# Nanobody substitutions against a Rubinisphaera rhodanese-like protein

The target was a rhodanese-like protein from Rubinisphaera.

Target sequence: MQTINRQQARELIDNEPDLAVVEVLNQEEYADFHLPRAEHVPYGDQFDQQIEQKFSDKTRPMLVYCKNTECPASDKAASRLDELGYRSVFDYEAGKVDWKEAGLPVER

Starting nanobody, numbered sequentially along the chain: QVKLEESGGGLVQAGGSLRLSCAASGSTDRIYRIGWFRQAPGKEREFVADISRIFNITYYADSVKGRFTIYRDNYKNTVYLQMNSLKPEDTAVYYCNAFKRELNVNYWGQGTQVTVSS

This is the structural model for those sequences.
Amino acid sequence: MQTINRQQARELIDNEPDLAVVEVLNQEEYADFHLPRAEHVPYGDQFDQQIEQKFSDKTRPMLVYCKNTECPASDKAASRLDELGYRSVFDYEAGKVDWKEAGLPVER
Amino acid sequence: QVKLEESGGGLVQAGGSLRLSCAASGSTDRIYRIGWFRQAPGKEREFVADISRIFNITYYADSVKGRFTIYRDNYKNTVYLQMNSLKPEDTAVYYCNAFKRELNVNYWGQGTQVTVSS
Repeated sequence: MQTINRQQARELIDNEPDLAVVEVLNQEEYADFHLPRAEHVPYGDQFDQQIEQKFSDKTRPMLVYCKNTECPASDKAASRLDELGYRSVFDYEAGKVDWKEAGLPVER
Repeated sequence: QVKLEESGGGLVQAGGSLRLSCAASGSTDRIYRIGWFRQAPGKEREFVADISRIFNITYYADSVKGRFTIYRDNYKNTVYLQMNSLKPEDTAVYYCNAFKRELNVNYWGQGTQVTVSS
């Protein structure tokens, strides 16, 4: 997996139609706001099963994120995706608060 | 339609080096990953290394990590495989492969022979 910044995350979302965008926070955080195109797969006991069910094509590029730099869930999720055999995993470490504070569009 | 032309194969002693080249032509702007597979006599074709259009991220088979380096020349539409510390078990026909993910289509070159003598 590769840690990426906001500019790289924006480039992926804008230019890669096959990109899977995954928020790994809980349902309340996802419902509050999320990045464009984001799907919800919370990091936890069922993450492996849910991610493989939703994203069976392991060649598909994957962007994971959580709330901010203090949130460890996206790094853990990205590492787990590597272990599961996903070939192109990106961790947007600064998370969705950084995205929103930069004035970028969000979805609800 | 992608055409792939490999070059750089040959005979080399164990411990030696070779550099393979793959020149891509045609509809190259939508290639998602491009790289190398190899097939030894009596064995199935196996993955060696590839490079992604996305940030030029590279991926290597465990058997070649630390010995092989894949890179590309964006100006020439060419992908290179630098093979160092070659072993007899690296002997194979090496095939360039380009994958267009949106079409779910693989393109293959004709192959180049690499022979590593002990």

Nothing was measured experimentally; all structures and binding effects were computational predictions.

## D50W + F55R

Both substitutions were in CDR2 of the binder. D50 had formed a salt bridge with target R87, and F55 had rested against target Q8, L12 and F90. In terms of predicted binding, the pair was a step backward from the running best, the starting nanobody.

The candidate could not be placed reliably on the target. Losing the salt bridge or putting a charge on a largely nonpolar patch could each have been responsible.

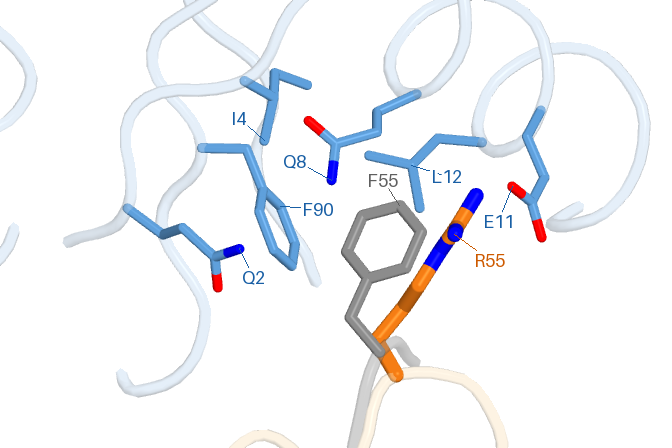
F55R overlaid on the earlier pose near target Q8, L12 and F90, with the old side chain gray, the new one orange and target residues blue. In every panel, a dashed line is a polar contact in that particular model; some don't hold up in repeat predictions, and the text doesn't count them.

## D50E + R101L

Binder D50 had paired with target R87. In CDR3, R101 had formed salt bridges with target D18 and D57 and lain against D18, P61 and the like-charged R60. These substitutions lowered predicted affinity and were dropped.

No dependable pose emerged. Leucine could not replace arginine's salt bridges, and glutamate, although still acidic, may have been too long for position 50.

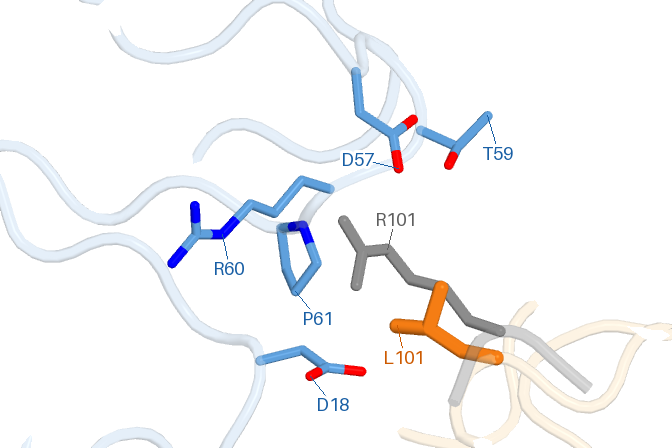
R101L overlaid on the earlier pose beside target D18, D57 and R60.

## Y32K + R101H

In CDR1, Y32 had hydrogen-bonded to the backbone of target T59 and touched P61, while binder R101 had bridged target D18 and D57. The modelled hold on the target became looser, and neither change was kept.

The new contacts were uncertain. Histidine, shorter and mostly uncharged, was probably a poor partner for the aspartates, and lysine may have been unwelcome near target R60.

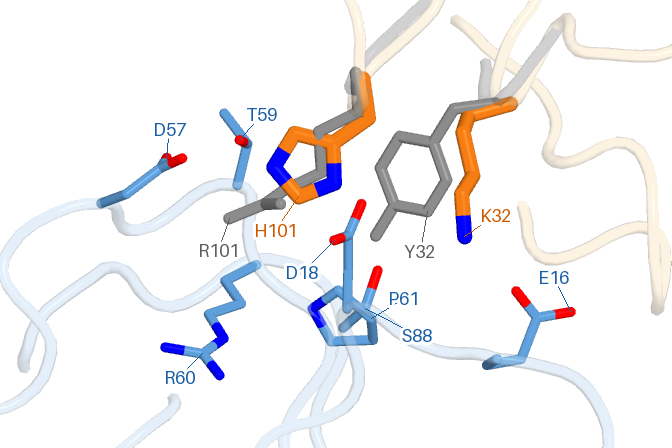
Y32K and R101H overlaid on the earlier pose near target D18, D57, T59 and P61.

## Y32L + R101V

Aliphatic side chains replaced binder Y32, which had contacted target T59 and P61, and binder R101, the partner of target D18 and D57. Predicted binding moved downward, leaving the running best unchanged.

The model gave no trustworthy arrangement. Neither new side chain could form hydrogen bonds or salt bridges, a plausible cost at either position.

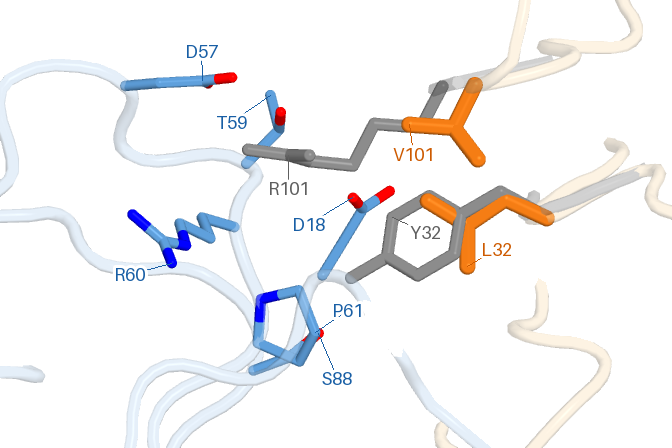
Y32L and R101V overlaid on the earlier pose near target D18, D57, T59 and P61.

## I34M + R101Y

I34 in CDR1 had made no steady contact with the target, whereas binder R101 had engaged target D18 and D57. The pair's computed effect on binding was unfavorable, and it was set aside.

The binding geometry was unresolved. Tyrosine's lack of positive charge offered one explanation, though an internal effect of methionine could not be excluded.

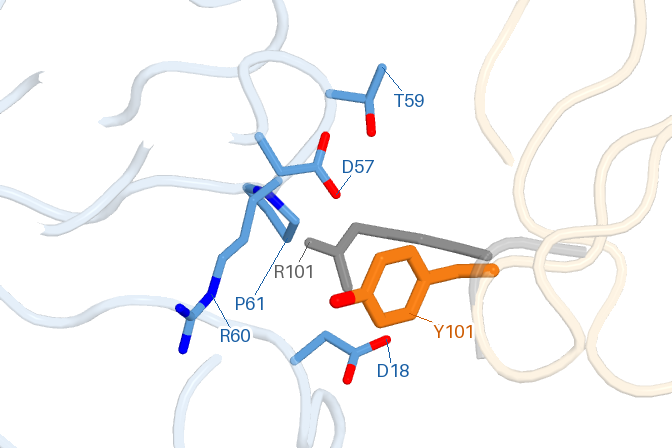
R101Y overlaid on the earlier pose beside target D18, D57 and R60.

## Y32L + I54K

Binder Y32 had contacted target T59 and P61, and I54 in CDR2 had nestled among target L12, E16, P61 and F90. For predicted binding, this candidate fell short of the running best and was discarded.

It had no reliable pose. Lysine might have reached target E16, but burying its charge among nonpolar neighbors could have been costly, as could losing the tyrosine's hydrogen bond.

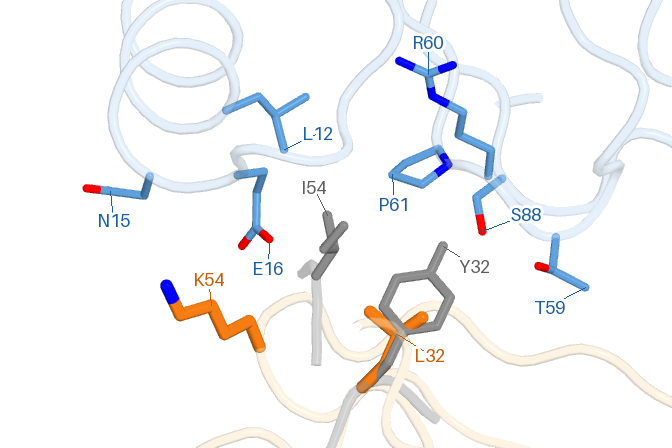
Y32L and I54K overlaid on the earlier pose near target L12, E16, T59 and P61.

## R101Y + E102R

In CDR3, R101 had paired with target D18 and D57, while E102 had sat near the like-charged D18. Together the substitutions reduced expected affinity, so the starting design stayed.

Contacts could not be assigned with confidence. Reversing the charge at 102 should have eased repulsion, but any benefit apparently failed to offset the loss of R101.

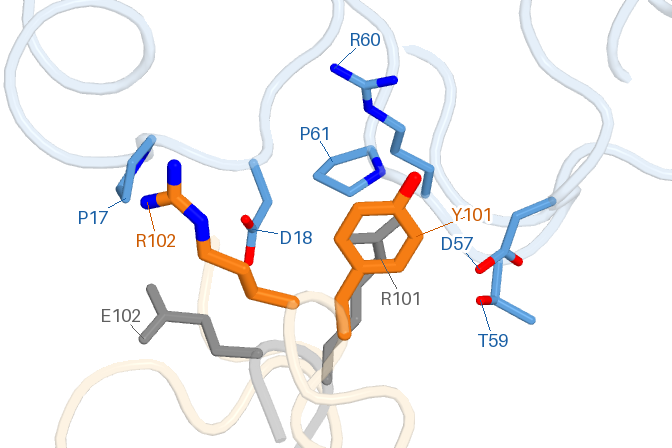
R101Y and E102R beside target D18, D57 and R60.

## I54L

Binder I54, which had touched target L12, E16, P61 and F90, became its isomer leucine. The predicted effect was a looser hold, and isoleucine stayed.

No convincing pose was available to explain this. With size and polarity essentially unchanged, side-chain branching may have mattered in this background.

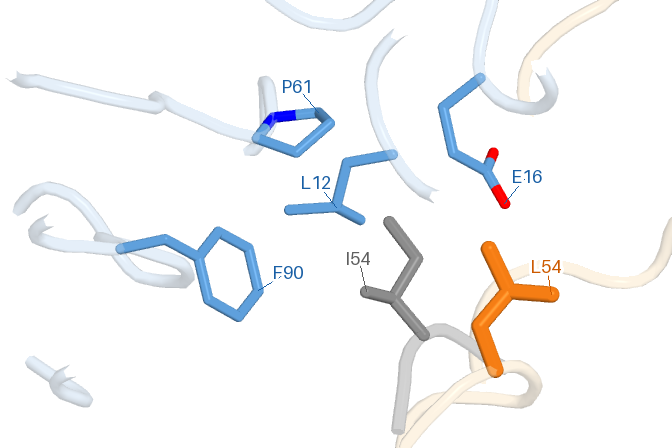
I54L overlaid on the earlier pose among target L12, E16, P61 and F90.

## D50A

Binder D50, the salt-bridge partner of target R87, was trimmed to alanine. The direction of predicted binding was downward, and the change was rejected.

Although the pose was uncertain, this lone substitution suggested that the carboxylate mattered, probably by balancing the arginine's charge.

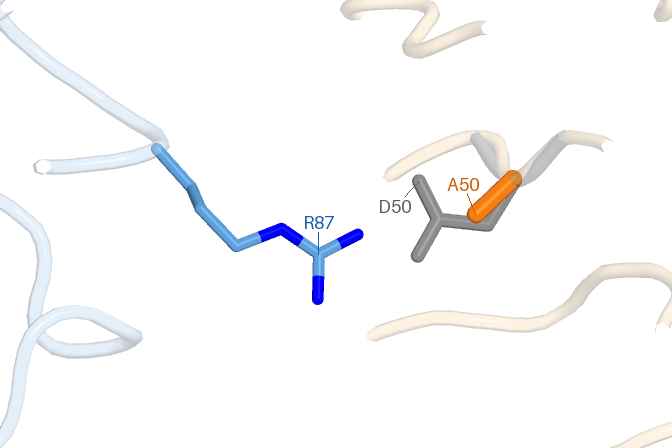
D50A overlaid on the earlier pose beside target R87.

## I57S

I57 in CDR2 had leaned on target Q2 and F90. Serine was evaluated in its place, and the prediction was strongly favorable. This candidate became the running best.

S57 kept contact with target F90 but left Q2. Elsewhere, binder R33 gained packing against target R87 and a hydrogen bond to its backbone, and framework F47 also reached R87. Binder E102 no longer sat near target D18. The smaller side chain may have let the nanobody settle more closely around R87.

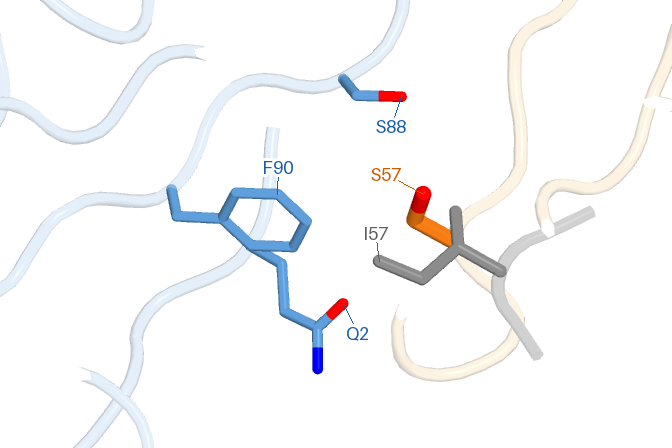
I57S beside target Q2, S88 and F90.

## D50M

Methionine replaced binder D50, which had still paired with target R87 in the I57S design. In terms of predicted binding, this was a large step backward, and aspartate was retained.

The candidate lacked a credible pose. As with alanine, the likely cause was the missing charge, for which a longer nonpolar chain seemed no substitute.

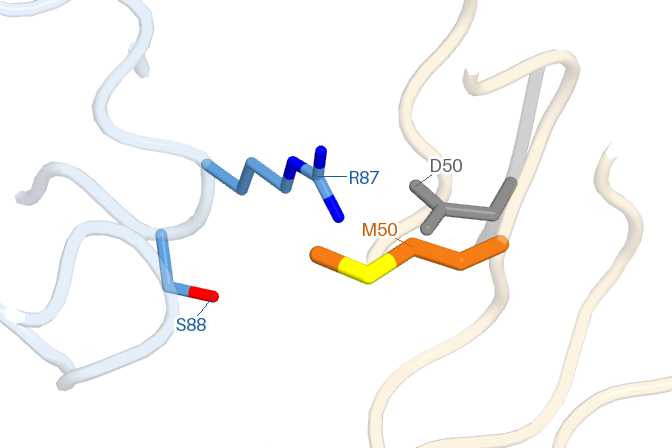
D50M beside target R87 and S88.

## Y59W + F99M

Y59 in CDR2 had hydrogen-bonded to the backbone of target D82 and lain against D82, G85 and R87. F99 in CDR3 had touched target T59. The pair sharply lowered predicted affinity and was not kept.

Its placement was unreliable. Tryptophan may have been too bulky beside target R87, or methionine may have packed less well than the ring it replaced.

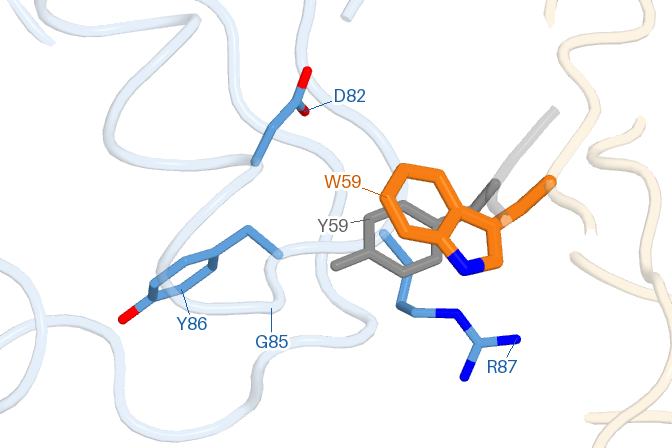
Y59W beside target D82, G85, Y86 and R87.

## F55P

In the running best, binder F55 had covered target I4, Q8, L12 and F90. With proline there, the modelled hold was far looser, so phenylalanine stayed.

No firm pose resulted. Proline probably left much of this nonpolar patch uncovered, and its constrained backbone may have distorted CDR2.

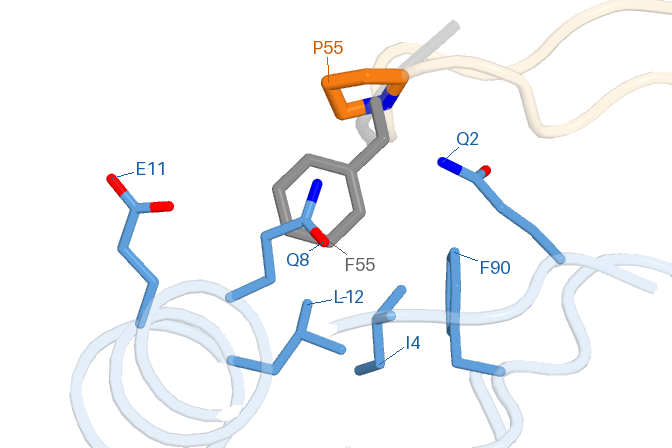
F55P overlaid on the earlier pose near target I4, Q8, L12 and F90.

## D50W + R53Y

Both CDR2 residues had formed salt bridges, D50 with target R87 and R53 with target E16. Predicted binding went steeply downward, and the running best stood.

The new interface could not be defined. Aromatic rings presumably could not replace the charge pairs, but the share due to R53Y was unknown.

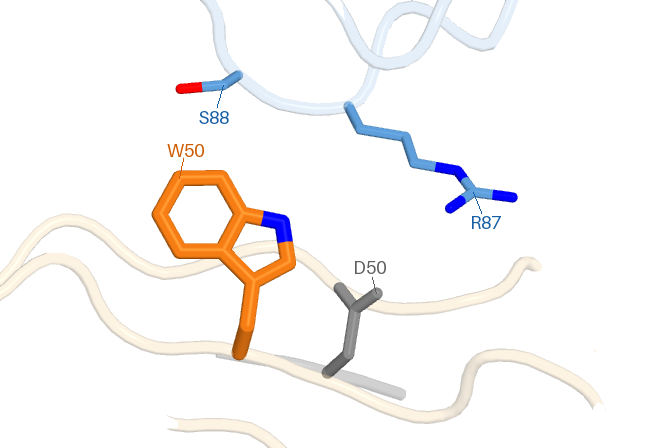
D50W beside target R87 and S88.

## R33L + I34M

R33 in CDR1 had hydrogen-bonded to target S88 and the backbone of R87, while pressing against that similarly charged arginine. Binder I34 had had no steady target contact. The computed verdict on binding was favorable, and both substitutions joined I57S in the running best.

L33 lay against target T59, as binder Y32 now did too, and M34 made no steady contact. Relief of repulsion from target R87 may have outweighed the lost hydrogen bonds, although an indirect contribution from M34 could not be separated out.

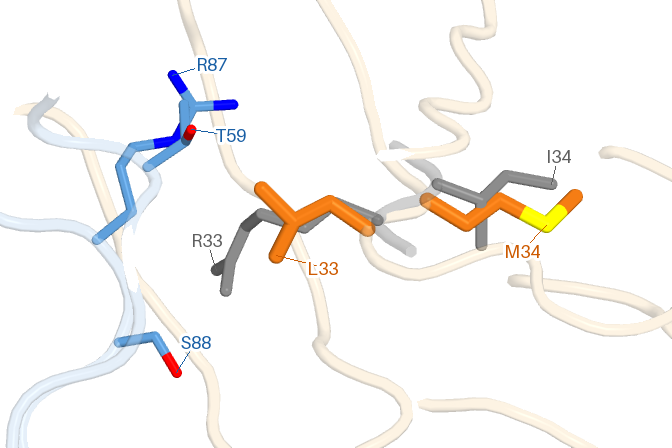
R33L and I34M with target T59, R87 and S88.

## I54L + Y59S

Binder I54 had by now touched target E16, P61 and F90. Binder Y59 had hydrogen-bonded to the backbone of target D82 and spread across D82, G85, Y86 and R87. In predicted binding, the pair was an improvement over the running best, and both were carried forward.

L54 added a contact with target L12, while S59 touched only R87. Binder L33 also reached target R87, and binder F55 lost target I4. Since I54L alone had hurt the starting design, leucine may have fitted only in the altered interface, or the smaller residue at 59 may have outweighed its cost.

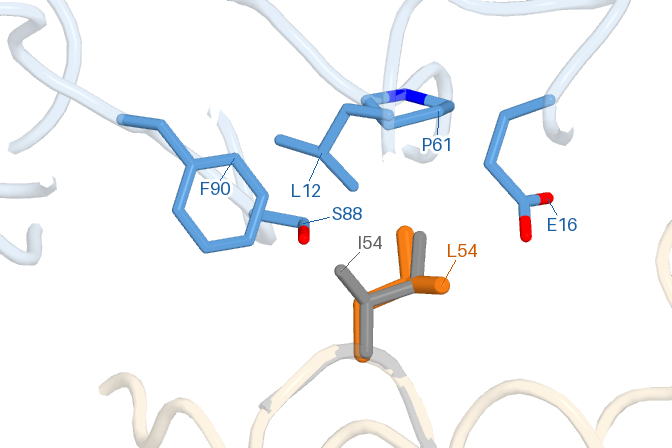
I54L among target L12, E16, P61 and F90.

## D50P

Binder D50 had both lain against target R87 and formed a salt bridge with it. Proline greatly lowered predicted affinity and was rejected.

P50 still touched R87, but without the charge pair. Binder F37 gained contact with target R87, and binder Y32 with target P61. However, Y32 lost its hydrogen bond to target T59, binder F55 left target E11, and framework K65 lost a salt bridge with target D82. Packing alone apparently could not satisfy R87, and proline may also have strained the backbone.

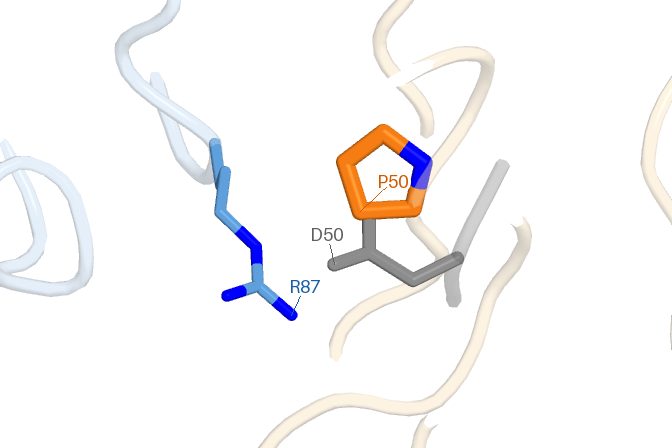
D50P beside target R87.

## R33L + I34M + I54L + I57S + Y59S

The best design overall carried these substitutions. It was predicted to bind far better than the starting nanobody, with a confidently modelled interface.

Final sequence: QVKLEESGGGLVQAGGSLRLSCAASGSTDRIYLMGWFRQAPGKEREFVADISRLFNSTSYADSVKGRFTIYRDNYKNTVYLQMNSLKPEDTAVYYCNAFKRELNVNYWGQGTQVTVSS

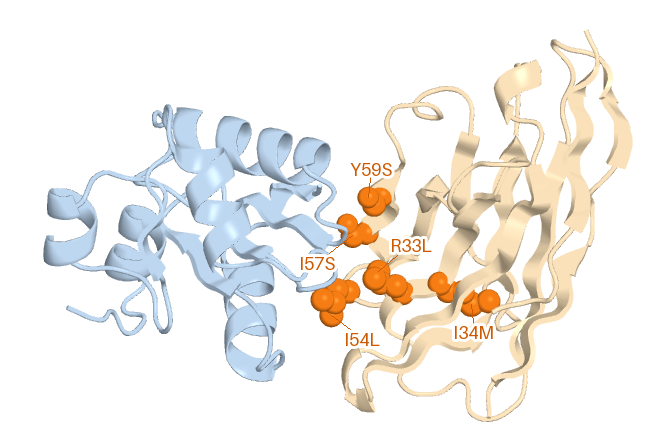
The whole final complex, with the target pale blue, the binder pale orange and side chains that differ from the start as orange spheres.

The predictions favored an interface organized around target R87, with binder D50 supplying the opposite charge and L33, F47 and S59 packed alongside. Every candidate that replaced D50 fared worse. Small serine was preferred to isoleucine at binder position 57, whereas uncharged L33 and small S59 were supported only as members of pairs.

On the target patch around L12 and F90, the favored binder had an aliphatic residue at 54 and phenylalanine at 55. Its R53, K65 and R101 met acidic target residues: E16, D82, and D18 with D57, respectively. Its aromatic Y32 and F99 held target T59. Replacing Y32, R53, F99 or R101 was always unfavorable, though none was changed alone.

Overall, the predictions argued against removing the charge at 50 or placing proline at 50 or 55. More tentatively, they argued against giving up R101, adding bulk at 59, or putting positive charge at 32, 33, 54 or 55.